User: The target is an anti-anti-sigma factor from Intrasporangiaceae: MHDFSVGLSTDRGVAHVRLAGELDLAASDLFEPVVGQVLWLGVPRVWVELDRLWFCDVAGVRQLVDAYQRWREHGLAVGLRGARSPVRQVFTLTGHGHLLGVPSTDL

The starting nanobody, numbered sequentially rather than by an antibody scheme, is: QVQLQESGGGLVQAGGSLRLSCVASGRIDDGWFMVWFRQAPGKERKFVAAIFGDGTSYAESVKGRFTISRDNAKNTVHLQMNSLKPEDTAVYYCHSAKLDSLPRYWGKGTQVTVSS

Expert: All structures and outcomes here are computed predictions of the binding interface, not measurements.

User: I'm curious whether A to T at position 50, in the nanobody's CDR2, leaves the target bound more firmly.

Expert: Yes, more firmly, by prediction. A50 only grazes target W54 and P86, whereas the larger threonine rests against both, probably filling spare room. Binder F52 also gains a backbone hydrogen bond to target Q89. This variant becomes the parent sequence.

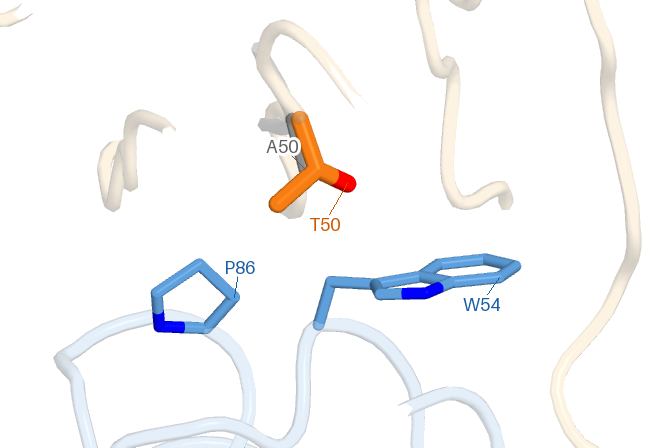
A to T at position 50, with the old side chain gray, the new one orange, and target W54 and P86 blue. Dashes in these pictures mark polar contacts in a single prediction; the text counts only contacts that most of the models share.

User: What is the predicted consequence of T to H at position 56, in CDR2?

Expert: Decline. T56 just brushes target S85 and P86. Histidine may fit this edge poorly, but the variant has no reliable pose to show why.

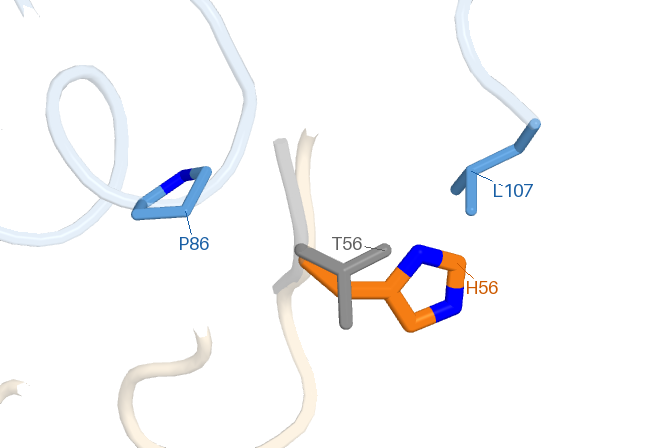
T to H at position 56, with target P86 and L107.

User: Would you expect S to I at position 57, in CDR2, to help engagement?

Expert: No, it should hinder engagement. S57 lies against target R84 and P86. With isoleucine the nanobody cannot be placed confidently, so the cause is unclear.

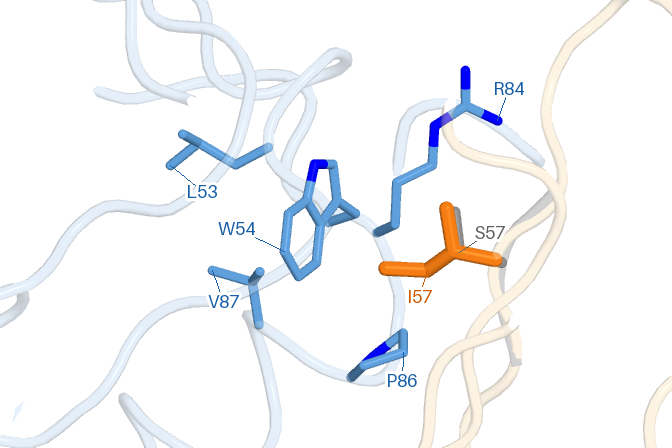
S to I at position 57, overlaid on the parent's pose, with target L53, W54, R84, P86 and V87.

User: Does A to R at position 97, in CDR3, compromise predicted binding?

Expert: No, it's a predicted improvement. A97 contacts only target F55. Arginine keeps that contact and forms salt bridges with target E22, D24 and D57, so its reach and positive charge appear to suit this acidic patch. The mutation is carried forward.

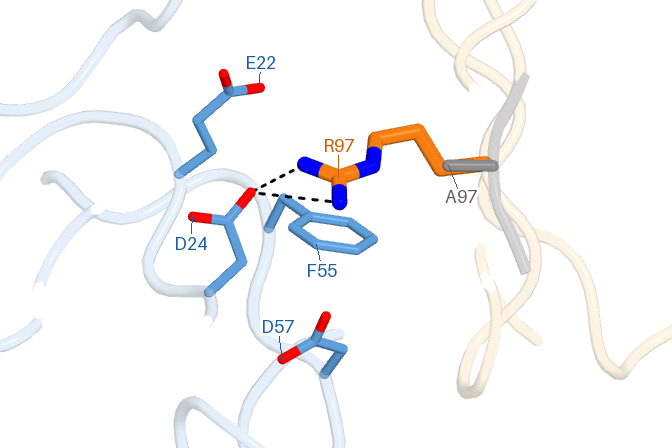
A to R at position 97, with target E22, D24, F55 and D57.

User: True or false: F to L at position 52, in CDR2, changes predicted binding very little.

Expert: False; predicted binding deteriorates. F52 spreads across target P86, Q89, V90 and L93, while leucine retains only P86. A new backbone hydrogen bond between binder Y58 and target R84 apparently cannot compensate, and binder L99 loses contact with target D57.

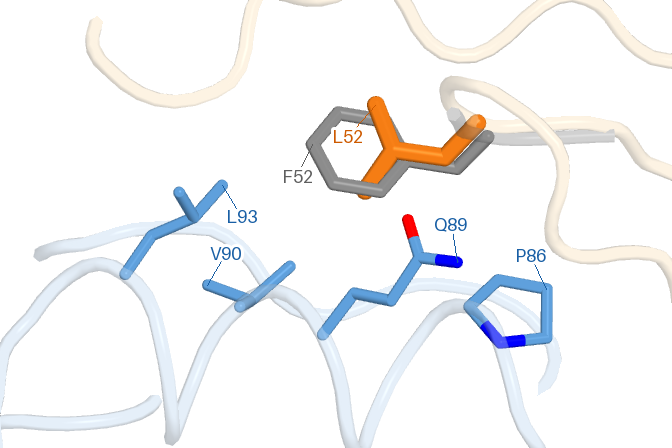
F to L at position 52, with target P86, Q89, V90 and L93.

User: Is the target predicted to be held more firmly with R to W at position 97?

Expert: No, far less firmly in the model, and no dependable pose emerges. Tryptophan is bulky and uncharged, so losing the salt bridges to target E22, D24 and D57 is a likely cause.

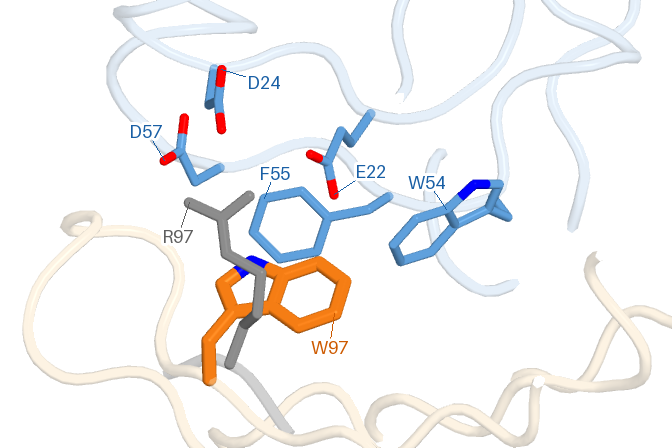
R to W at position 97, overlaid on the parent's pose, with target E22, D24, W54, F55 and D57.

User: Describe the predicted effect of L to M at position 99, in CDR3.

Expert: Improvement. L99 touches target D57, V58 and V90. Methionine instead meets target L93 and makes a backbone-to-backbone hydrogen bond with V58. Leucine makes that bond in the starting design, so methionine's advantage may be the flexibility to allow it while reaching L93. M99 joins the parent sequence.

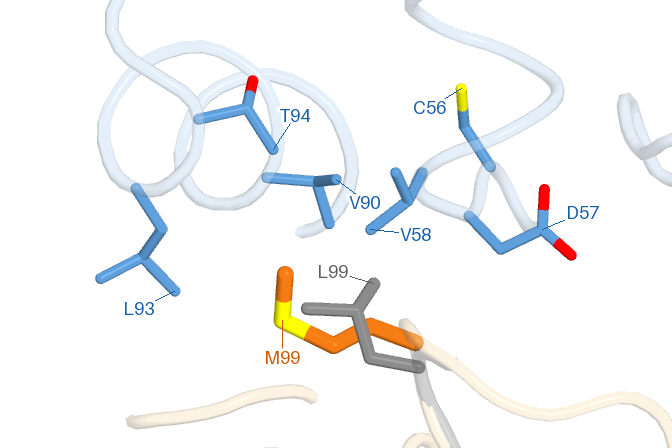
L to M at position 99, with target C56, D57, V58, V90, L93 and T94.

User: Should H to W at position 95, in CDR3, help the nanobody engage?

Expert: No, predicted engagement seems about the same. H95 contacts target W54, and tryptophan adds E22 and F55. Binder T50 gains a hydrogen bond to the target's W54 backbone, and binder R104 meets target H2. The contacts don't explain why these additions bring no clear benefit. The parent sequence keeps H95.

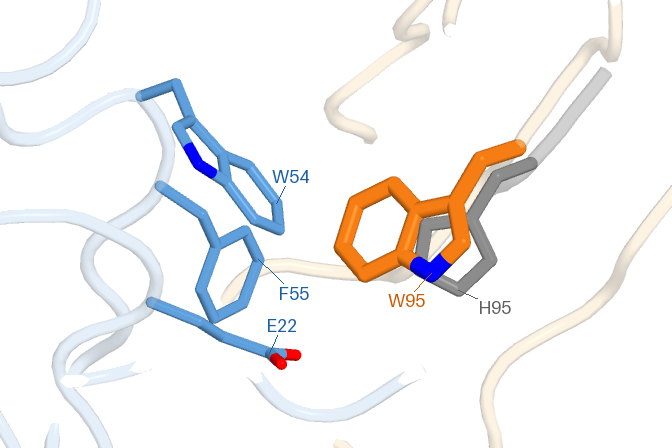
H to W at position 95, with target E22, W54 and F55.

User: Does F to N at position 52 compromise modelled binding relative to the parent sequence?

Expert: Yes, it's predicted to. Asparagine touches target P86 and hydrogen-bonds to its backbone, but gives up packing against Q89, V90 and L93. Binder D54 also loses its hydrogen bond to target Q89. A small polar group seems a poor substitute for the ring on this largely hydrophobic helix face.

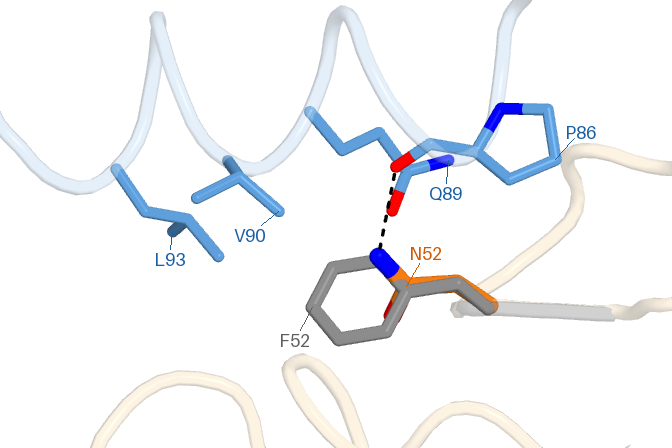
F to N at position 52, with target P86, Q89, V90 and L93.

User: True or false: F to V at position 33, in CDR1, makes little difference to predicted binding.

Expert: False; predicted binding deteriorates sharply. F33 nestles against target F55, P86 and V90. Valine is probably too short to span them, though this variant's pose is uncertain.

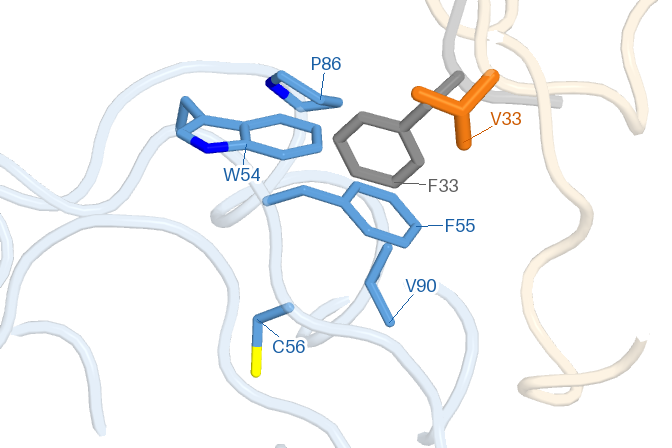
F to V at position 33, with target W54, F55, C56, P86 and V90.

User: I wonder whether R to L at position 104, in CDR3, gives a firmer predicted hold.

Expert: No, a weaker one is predicted. R104 forms salt bridges with target E22 and D24 and a hydrogen bond to the M1 backbone. Leucine makes no lasting contact, and binder R97 loses its bridge to target D57. Positive charge seems useful here too.

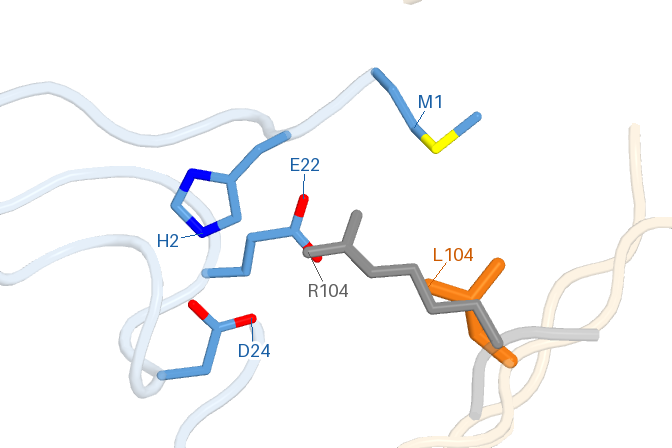
R to L at position 104, with target M1, H2, E22 and D24.

User: What verdict sums up the prediction for F to W at position 33?

Expert: Decline. Tryptophan keeps target F55, P86 and V90, adds W54, C56 and V87, and hydrogen-bonds to the C56 backbone. However, binder F52 loses its backbone hydrogen bond to target Q89, suggesting that the larger ring unsettles its neighbours.

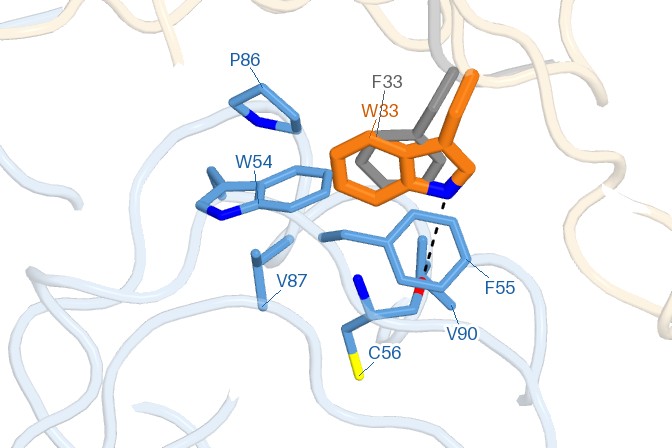
F to W at position 33, with target W54, F55, C56, P86, V87 and V90.

User: Would you expect S to L at position 57 to aid engagement?

Expert: No, modelled engagement is essentially unaffected, and S57 stays. Leucine keeps serine's contacts with target R84 and P86 and adds W54. Since leucine is tolerated, isoleucine's problem may be its branching near the backbone rather than its size.

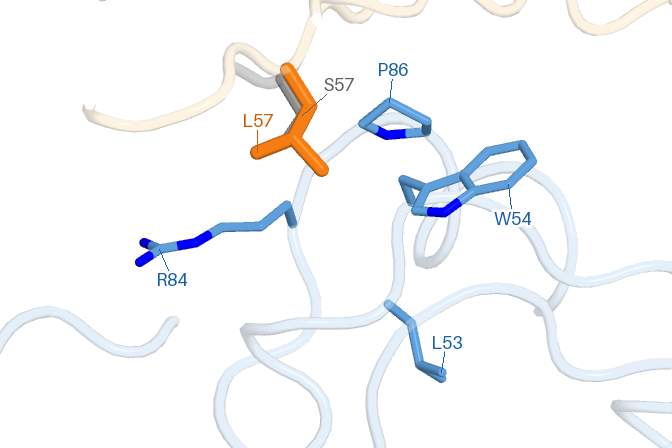
S to L at position 57, with target L53, W54, R84 and P86.

User: Does R to F at position 97 compromise predicted binding?

Expert: Yes, severely, by prediction, and the pose is unresolved. Like tryptophan, phenylalanine cannot form salt bridges with target E22, D24 and D57. Uncharged alanine does give a defined pose, so ring bulk may add to the penalty.

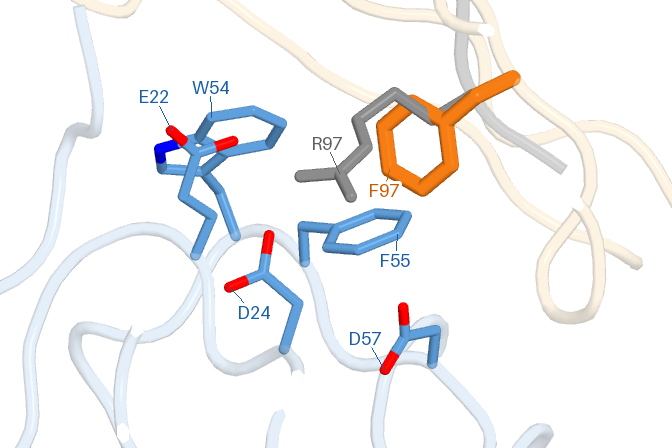
R to F at position 97, overlaid on the parent's pose, with target E22, D24, W54, F55 and D57.

User: True or false: with M99 now in the parent sequence, F to L at position 52 hardly changes predicted binding.

Expert: False; predicted binding deteriorates again. Leucine keeps the backbone hydrogen bond to target Q89 but packs only against P86. Binder M99 picks up target V90, yet binder D54 and R97 lose their bonds to target Q89 and D57, respectively. The ring's broad coverage again appears important.

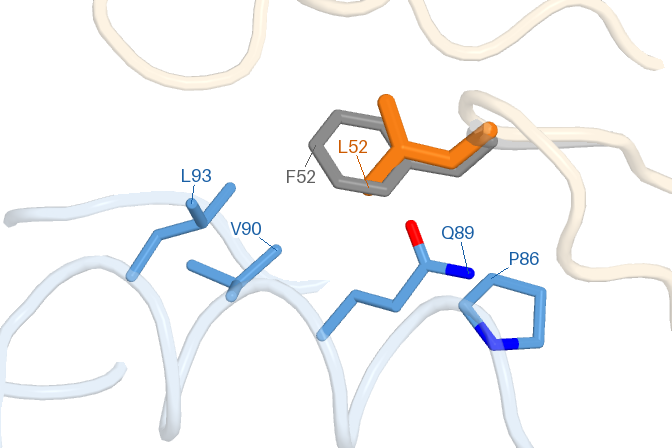
F to L at position 52, with target P86, Q89, V90 and L93.

User: Does T to M at position 50 leave the target more firmly bound in the model?

Expert: No, far less firmly, as modelled. Methionine keeps target W54 and P86 and adds R84, but the hydrogen bonds from binder F52 and D54 to target Q89 give way to a backbone bond from D54, and binder M99 loses target L93. The long side chain probably overfills a space that suits threonine.

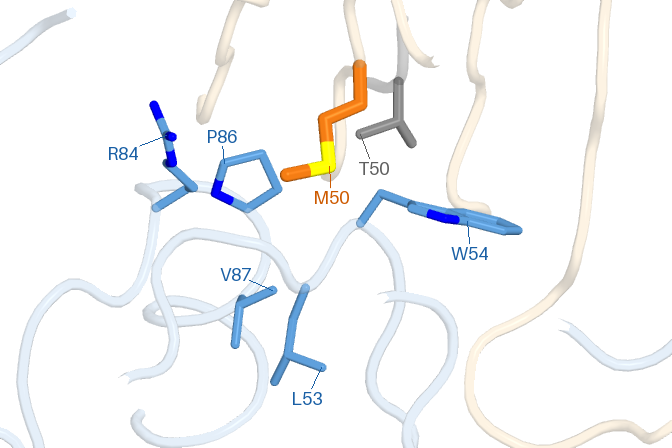
T to M at position 50, with target L53, W54, R84, P86 and V87.

User: Which design is best overall?

Expert: The one combining A to T at position 50, A to R at position 97 and L to M at position 99. It is predicted to bind far better than the start, with moderate confidence in its interface: QVQLQESGGGLVQAGGSLRLSCVASGRIDDGWFMVWFRQAPGKERKFVATIFGDGTSYAESVKGRFTISRDNAKNTVHLQMNSLKPEDTAVYYCHSRKMDSLPRYWGKGTQVTVSS

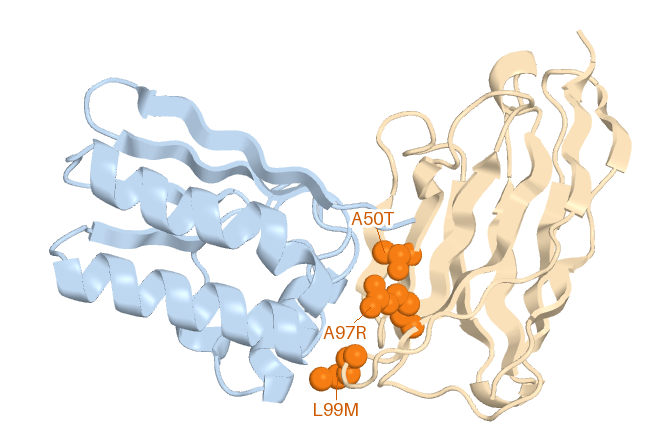
The final complex, with the target pale blue, the binder pale orange and the mutated side chains as orange spheres.

User: What does this target want from a binder?

Expert: The predictions favor positive charge at the target's acidic patch, with binder R97 and R104 pairing with E22 and D24, and R97 also reaching D57. On the adjoining hydrophobic surface, they favor phenylalanine at binder position 33, against target F55, P86 and V90, and at position 52, along the helix from P86 to L93. Flexible binder M99 suits target L93, while compact T50 joins binder V35, F37, F47 and H95 around target W54.

They argue against replacing either arginine with a hydrophobic residue, shrinking either phenylalanine, or placing tryptophan at binder position 33, methionine at 50, histidine at 56 or isoleucine at 57. Extra contacts alone, as at positions 57 and 95, bring no clear predicted gain; matching charge and size appears to matter more.